Fitting a nanobody to a Clostridium transposase domain

How does a binder cover a greasy patch that has charges of both signs around it? That is the problem posed by this site on the transposase InsH N-terminal domain-containing protein from Clostridium. Its helices and adjoining loops present tyrosine, leucine and valine side chains among lysines, an arginine and acidic residues. Burying the nonpolar groups is generally favorable, whereas taking water away from a charge is costly unless a partner replaces it. All structures and outcomes here are computed, so any effect on binding is a prediction rather than a measurement.

Target sequence: MNYICGDDREQIRVESIEDYVEKDNEIRVIDKIVDYMNLKSMGFITGNNEAVGRPKFDPKDLLKLYIYGYFNGIRSSRKLSKQCVINKEVIWLTKGLQPKYRVIADFRKNHVEYLEKVFKCFVSYCIELGLYGKELIVVDGTKLEASASKRKHYSRNKL

Starting nanobody: QVQLQESGGGLVQAGGSLRLSCAASGTNLRLYIMGWYRQAPGKEREFVATILGEIMPKYADSVKGRFTISRDNAKNTVYLQMNSLKPEDTAVYYCAVEHFLNDDDTYWGQGTQVTVSS

Backbone model:
Amino acid sequence: MNYICGDDREQIRVESIEDYVEKDNEIRVIDKIVDYMNLKSMGFITGNNEAVGRPKFDPKDLLKLYIYGYFNGIRSSRKLSKQCVINKEVIWLTKGLQPKYRVIADFRKNHVEYLEKVFKCFVSYCIELGLYGKELIVVDGTKLEASASKRKHYSRNKL
Amino acid sequence: QVQLQESGGGLVQAGGSLRLSCAASGTNLRLYIMGWYRQAPGKEREFVATILGEIMPKYADSVKGRFTISRDNAKNTVYLQMNSLKPEDTAVYYCAVEHFLNDDDTYWGQGTQVTVSS
Repeated sequence: MNYICGDDREQIRVESIEDYVEKDNEIRVIDKIVDYMNLKSMGFITGNNEAVGRPKFDPKDLLKLYIYGYFNGIRSSRKLSKQCVINKEVIWLTKGLQPKYRVIADFRKNHVEYLEKVFKCFVSYCIELGLYGKELIVVDGTKLEASASKRKHYSRNKL
Repeated sequence: QVQLQESGGGLVQAGGSLRLSCAASGTNLRLYIMGWYRQAPGKEREFVATILGEIMPKYADSVKGRFTISRDNAKNTVYLQMNSLKPEDTAVYYCAVEHFLNDDDTYWGQGTQVTVSS
């Protein structure tokens, strides 16, 4: 009787973080849209904090993590911190950063109004791109709801 | 297949203005970043401005405050309003469209010459 065998757990493998997600993975939408956001114009006050001391984590990276958690129903800072360790999509999104739960909780607490503005802008950008109503490439848009295209996602991993 | 038609280039005196247009023929370019790059003689092509959707622009530092990118999705057209032009803005300006999730899916225009005389 022949079984499909896994690899030896001690086998060394070489991977890049880019390999963790396929080109059509919806997490790439979060990454790209946040990179196009102008955080200063949305009222995020970065200059004073950056002038006094360097932030430990880039606010953009923590913002990406916050948005991921929101769309995936992961609201606990402890659970979200764990995702940075165990979830390949989140590892890709944060470029391997592993903020502790306190860092995530403090970011959320200290930026309540800013995060609400950013989330509304993120949703608006998804709607502008038509990701809400006609062609689905985003994370599950149940909050946007009318976005759910019944069509299958286009995959770039073609031959 | 995406085809790009650029227009609006020409000769202008320093301090003047030009408006570049690039009409894209093709079906749905909503998920494409549209933008402008430029290449001066003897230099590498450089980023000028891009826009995702109609409301998410990005600019090179050298043009911030002087250039404005905009986009009309109904016409599949991107515009570059160039104000306060300087001789160092002289270059061939290229229109480009790039799928925002797949940068291998990129199309370039033929370019339009912009010359700024002092």

Residues are numbered sequentially along each chain, not by an antibody scheme. At the start, all three binding loops reach the target: CDR1 meets its Tyr36 and Leu129 to Leu131, CDR2 its Tyr36, Tyr125, Glu128 and Leu129, and CDR3 its Arg28, Val29, Lys32 and Leu129. Each variant is made from the best nanobody so far, the incumbent, and compared with it.

1. What follows from L31E/I33T, which makes two CDR1 side chains polar? The variant ranks worse and is dropped. In the incumbent, Leu31 rests against target Leu129 and Leu131, and binder Ile33 against target Tyr36. The edited nanobody cannot be placed reliably, so its contacts are unknown. Loss of nonpolar cover is a plausible cause, but neither edit is tested alone.

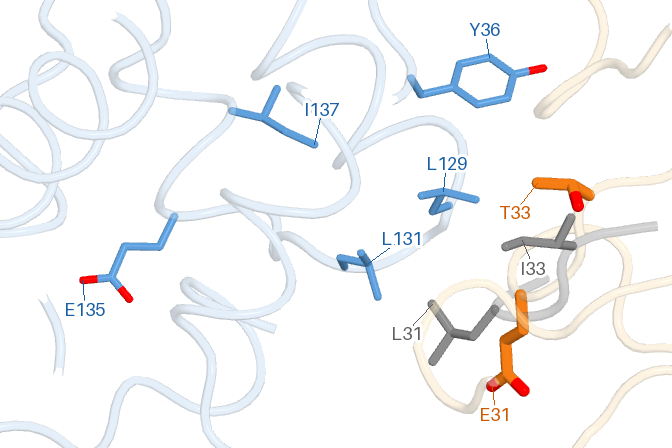
L31E/I33T near target Tyr36, Leu129 and Leu131, with old side chains in gray, new ones in orange and target residues in blue. Here and below, any dashes link polar atoms that lie close in one sampled model; the text follows the consensus of the predictions, so the two can differ.

2. How does G53K in CDR2 fare? It ranks worse, so glycine stays. Binder Gly53 only grazes target Glu128 and Leu129, and with lysine there is no dependable model of the complex. Although a lysine could in principle pair with the glutamate, the loop may need glycine's small size or backbone freedom.

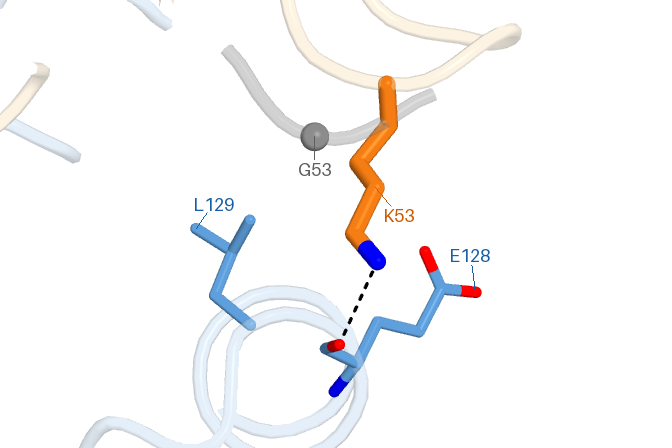
G53K beside target Glu128 and Leu129.

3. What is the effect of K58M/F100W, spanning CDR2 and CDR3? The pair ranks worse and is not kept. Binder Lys58 lies against target Tyr36, while binder Phe100 touches target Val29, Lys32 and Leu129. Where their replacements would sit is uncertain. The lost charge, the larger ring or both could be responsible.

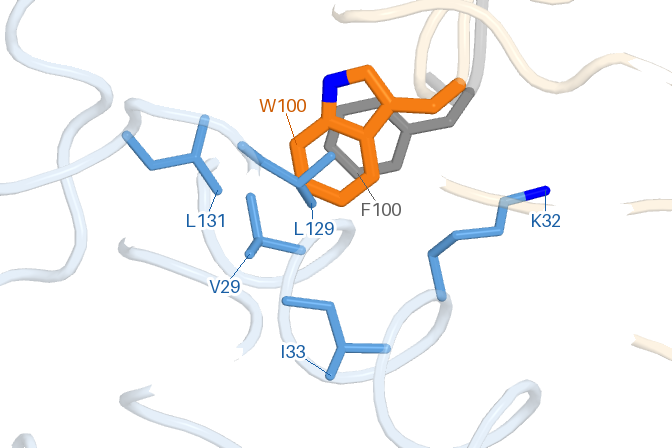
F100W among target Val29, Lys32, Ile33, Leu129 and Leu131.

4. Where does L52I, an exchange of isomers in CDR2, rank? Worse than the incumbent, which keeps its leucine. Binder Leu52 contacts both Tyr36 and Leu129 of the target, and the isoleucine version finds no convincing placement. Isoleucine is similarly greasy but branches closer to the backbone, which suggests that shape matters here.

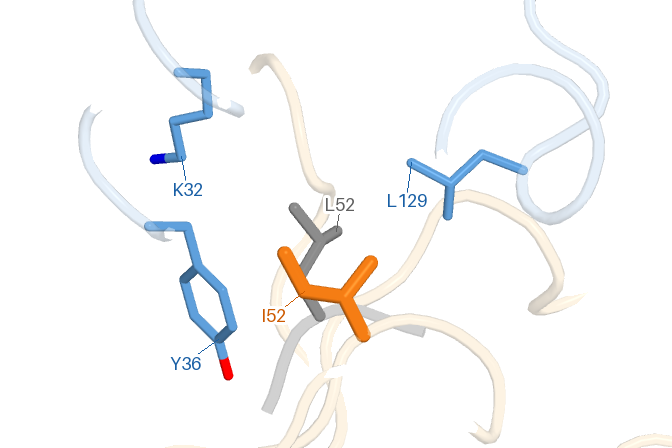
L52I with target Lys32, Tyr36 and Leu129.

5. What happens when F100Y adds a hydroxyl to a CDR3 ring? The variant ranks better and becomes the incumbent. Whereas binder Phe100 lies against target Val29, Lys32 and Leu129, the tyrosine settles on target Leu131. A more polar ring may prefer a different position, but no hydrogen bond appears for the hydroxyl, and the contacts do not explain the gain.

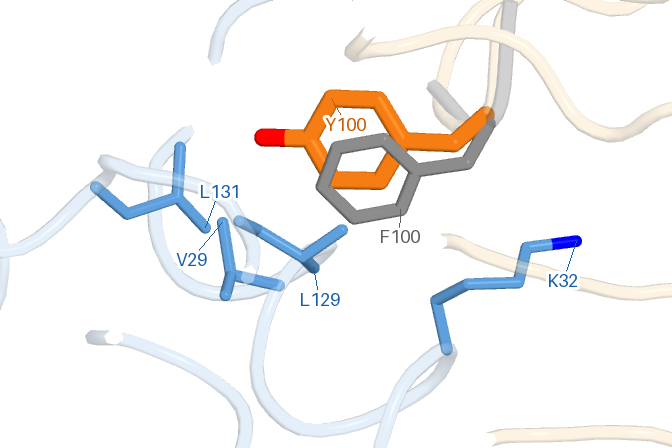
F100Y among target Val29, Lys32, Leu129 and Leu131.

6. How does the CDR3 pair L101I/D104L compare? It ranks far worse, and both edits are discarded. Binder Leu101 leans on target Arg28 and Val29, and binder Asp104 just brushes target Lys23. The variant yields no trustworthy arrangement. Altered branching might spoil the packing, or removing an acid might cost attraction to this basic stretch, but the two cannot be separated.

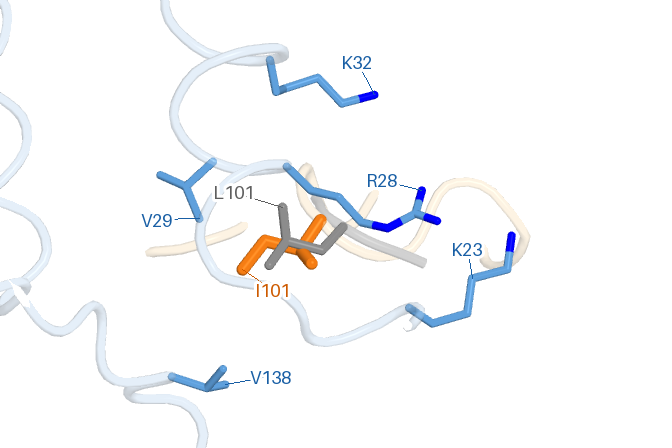
L101I near target Lys23, Arg28, Val29 and Lys32.

7. What does I55R do in CDR2? It ranks better and is carried forward. Binder Ile55 offers only packing against target Tyr125 and Glu128. Arginine keeps that packing, forms a salt bridge with the glutamate, and hydrogen bonds to the side chain and backbone of target Ser124. Its long stem and charged tip seem well matched to an aromatic ring beside an acid. Elsewhere, binder Lys58 gains a hydrogen bond to the backbone of target Asp35 and binder Tyr100 reaches target Lys32, while binder Met56 leaves target Leu129.

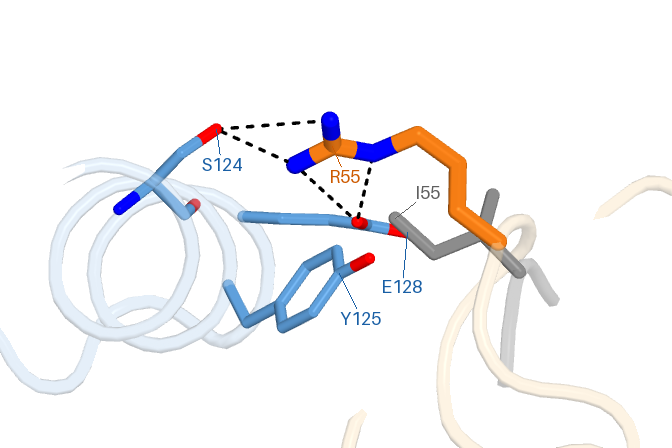
I55R beside target Ser124, Tyr125 and Glu128.

8. What comes of D103P, which puts a proline in CDR3? The ranking is about the same, and the incumbent stays. Neither aspartate nor proline holds a lasting contact with the target here. The nanobody shifts on the site, perhaps because proline restricts the loop, but with no evident benefit.

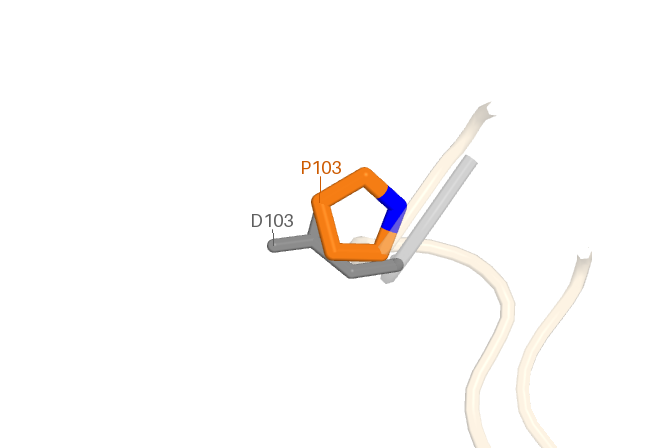
D103P, with no target residue close enough to be drawn.

9. How does the design respond to H99N in CDR3? It ranks far worse, so histidine is retained. Neither side chain steadily touches the target, yet binder Leu31 loses its packing on target Leu129, and binder Tyr100 parts from target Leu131. The histidine may support the loops from within, positioning other residues for contact.

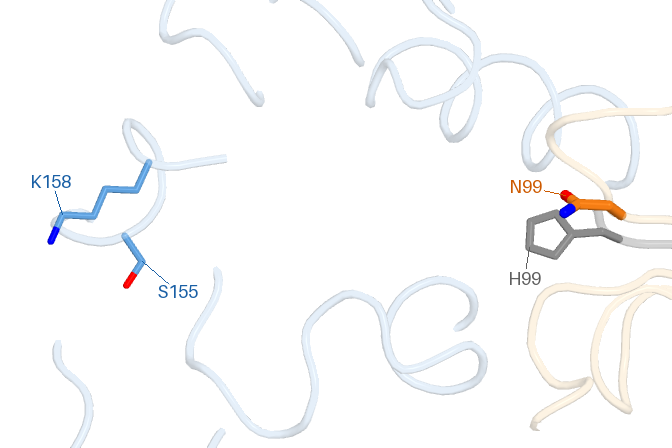
H99N with target Ser155 and Lys158.

10. Where does Y100I/D103P, also in CDR3, leave the design? It ranks better, and both edits enter the incumbent. Binder Tyr100 by now touches target Val29, Lys32 and Leu131; isoleucine keeps only the lysine contact, and the proline skims target Arg28. The nanobody shifts, bringing its Leu31, Ile33 and Thr50 against target Leu131, Lys32 and Tyr36, respectively. Binder Arg30 loses its hydrogen bond to the backbone of target Leu129, and binder Leu101 leaves target Val29. Since D103P alone makes little difference, the smaller residue at 100 probably drives the gain by letting other loops settle, though it may need the proline's help.

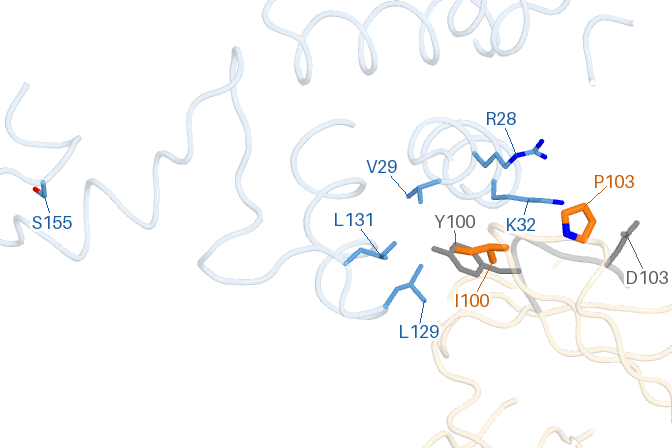
Y100I/D103P near target Arg28, Val29, Lys32, Leu129 and Leu131.

11. What results from L31I in CDR1? The variant ranks about level with the incumbent and is not adopted. Leucine touches target Leu129 and Leu131, isoleucine only the latter. Binder Leu101 regains target Val29, while binder Thr50 loses its packing on target Tyr36. These changes may roughly cancel.

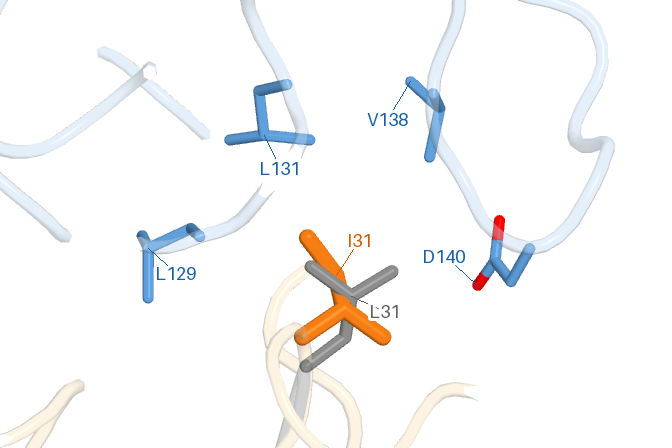
L31I beside target Leu129 and Leu131.

12. How does L31G/P103A, which trims CDR1 and CDR3, turn out? It ranks worse, leaving the incumbent in place. Glycine scarcely reaches target Leu129, where leucine covers both that residue and target Leu131, and alanine loses proline's faint touch on target Arg28. Binder Arg30 gains contact with target Gly130 and a hydrogen bond to the backbone of target Ile127. Binder Leu101 recovers target Val29, but binder Asn102 leaves target Lys23. The missing leucine is a plausible cause, although a looser CDR3 could contribute.

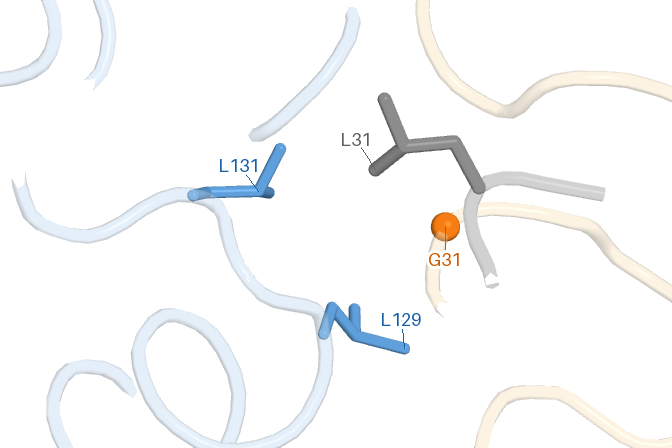
L31G beside target Leu129 and Leu131.

13. What about I51Y in CDR2? This variant ranks far worse and is set aside. Binder Ile51 makes only glancing contact with target Tyr36, and the tyrosine version cannot be positioned with confidence. In nanobodies this residue commonly faces inward, so a large ring may disturb the foundation of the loop.

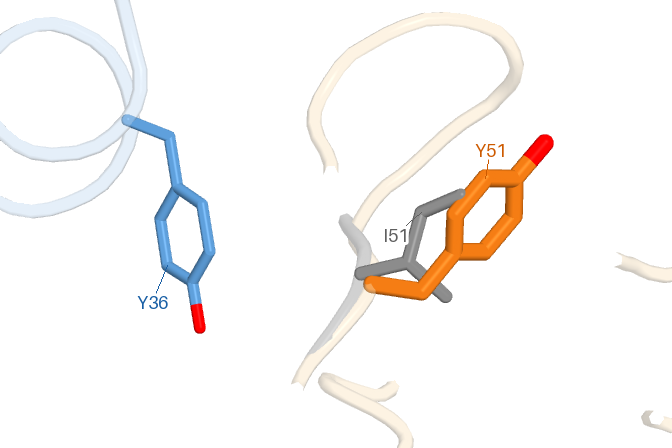
I51Y near target Tyr36.

14. What happens when E54R reverses a charge in CDR2? The ranking hardly moves, and glutamate stays. Binder Glu54 sits close to the like charge of target Glu128 while hydrogen bonding to it through its own backbone. Arginine removes that apparent repulsion and keeps the bond, but forms no salt bridge. The backbone seems to matter more here than the charge.

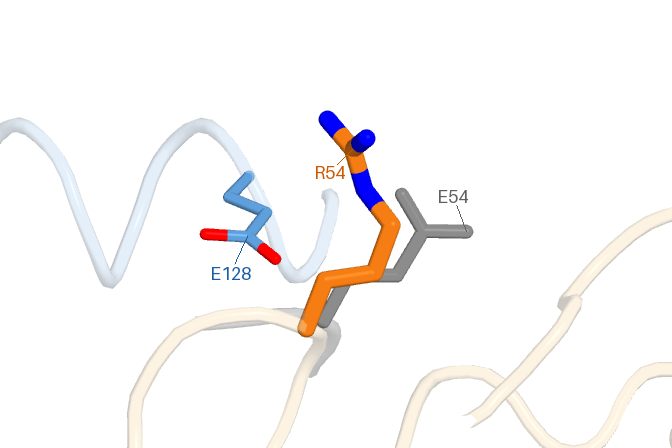
E54R beside target Glu128.

15. How does L31F, an aromatic edit in CDR1, compare? It ranks worse, so leucine remains. Phenylalanine keeps contact with target Leu131 but trades target Leu129 for Gly130 and Asn157, and binder Leu101 regains target Val29. Isoleucine also gives up target Leu129 without a penalty, so the ring's bulk or shape is a likelier cause than that loss alone.

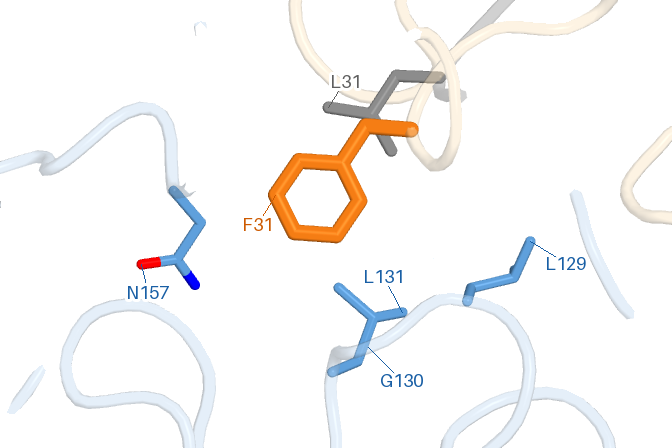
L31F among target Leu129, Gly130, Leu131 and Asn157.

16. What does R55I, which restores a starting CDR2 residue, do in this setting? The reversal ranks worse, and arginine is kept. Isoleucine still lies against target Tyr125 but loses the hydrogen bond to target Ser124, along with the packing and salt bridge at target Glu128. This supports the inference that arginine's reach and polar tip account for its advantage.

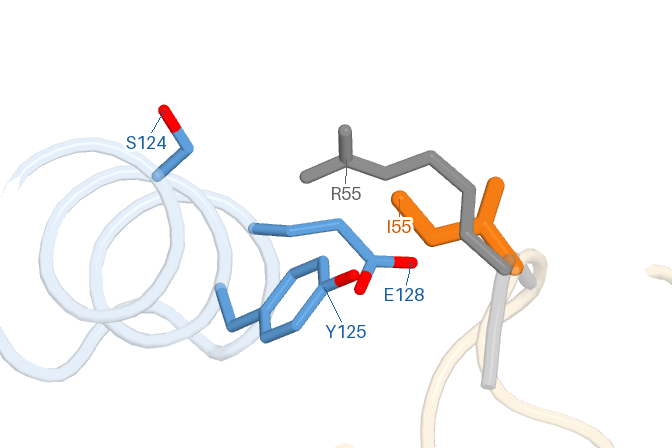
R55I beside target Ser124, Tyr125 and Glu128.

17. Where does K58T in CDR2 rank? Worse, so the incumbent keeps lysine. Both side chains rest on target Tyr36, and the contacts therefore leave the difference unexplained. Lysine's length, or its positive charge near target Asp35, might be useful.

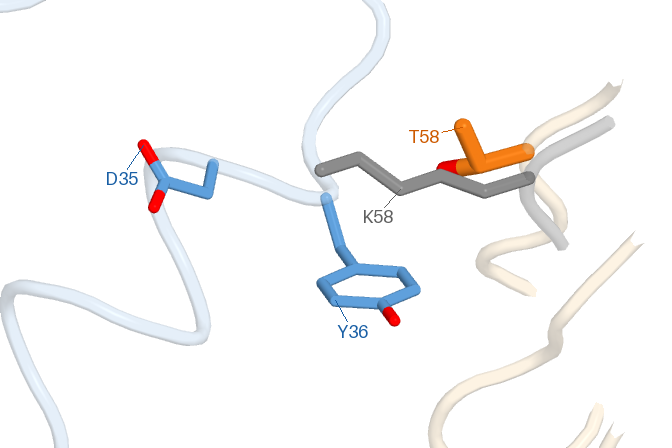
K58T near target Asp35 and Tyr36.

The best design overall is variant 10, which carries I55R/F100I/D103P relative to the starting nanobody. It ranks far better than the start, and its interface is predicted with moderate confidence.

Final sequence: QVQLQESGGGLVQAGGSLRLSCAASGTNLRLYIMGWYRQAPGKEREFVATILGERMPKYADSVKGRFTISRDNAKNTVYLQMNSLKPEDTAVYYCAVEHILNPDDTYWGQGTQVTVSS

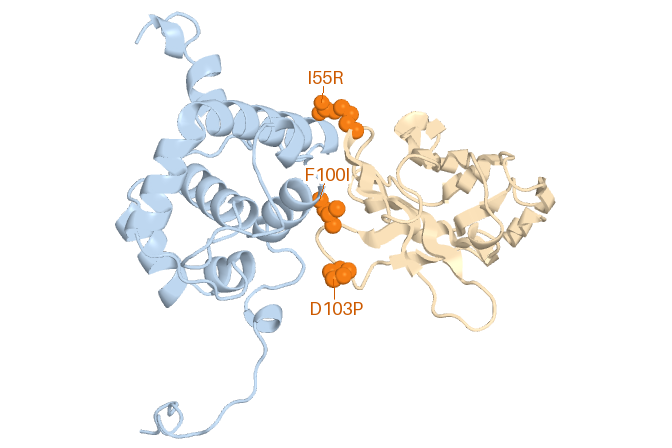
The whole final complex, with the target in pale blue, the binder in pale orange and the side chains changed by I55R/F100I/D103P as orange spheres.

What, then, does this target want from a binder? The predictions favor well-fitted nonpolar cover over target Tyr36, Tyr125, Leu129 and Leu131, supplied by binder Leu31, Ile33, Leu52 and Met56. Binder position 31 suits a medium aliphatic side chain, either leucine or isoleucine, whereas 52 prefers leucine to its isomer. At binder position 100, isoleucine against target Lys32 is favored over tyrosine, at least alongside proline at 103.

Around that patch, the predictions favor polar partners, most clearly binder Arg55, which engages target Ser124, Tyr125 and Glu128. Binder Thr50 hydrogen bonds to target Tyr36, with binder Lys58 lying against the same ring. The final model also pairs binder Glu98 and Asp104 with target Lys32 and Lys23, rests binder Leu101 on target Arg28, and bonds binder Arg30 to the backbone of target Glu128, though no variant isolates these contributions.

The predictions disfavor phenylalanine at binder position 31, tyrosine at 51, lysine at 53, isoleucine at 55, threonine at 58 and asparagine at 99. Glutamate or glycine at 31 is suspect too, but only on the evidence of paired edits. Binder Ile51, Gly53 and His99 touch the target little if at all, yet the predictions favor keeping them, probably because they shape the loops that carry the interface.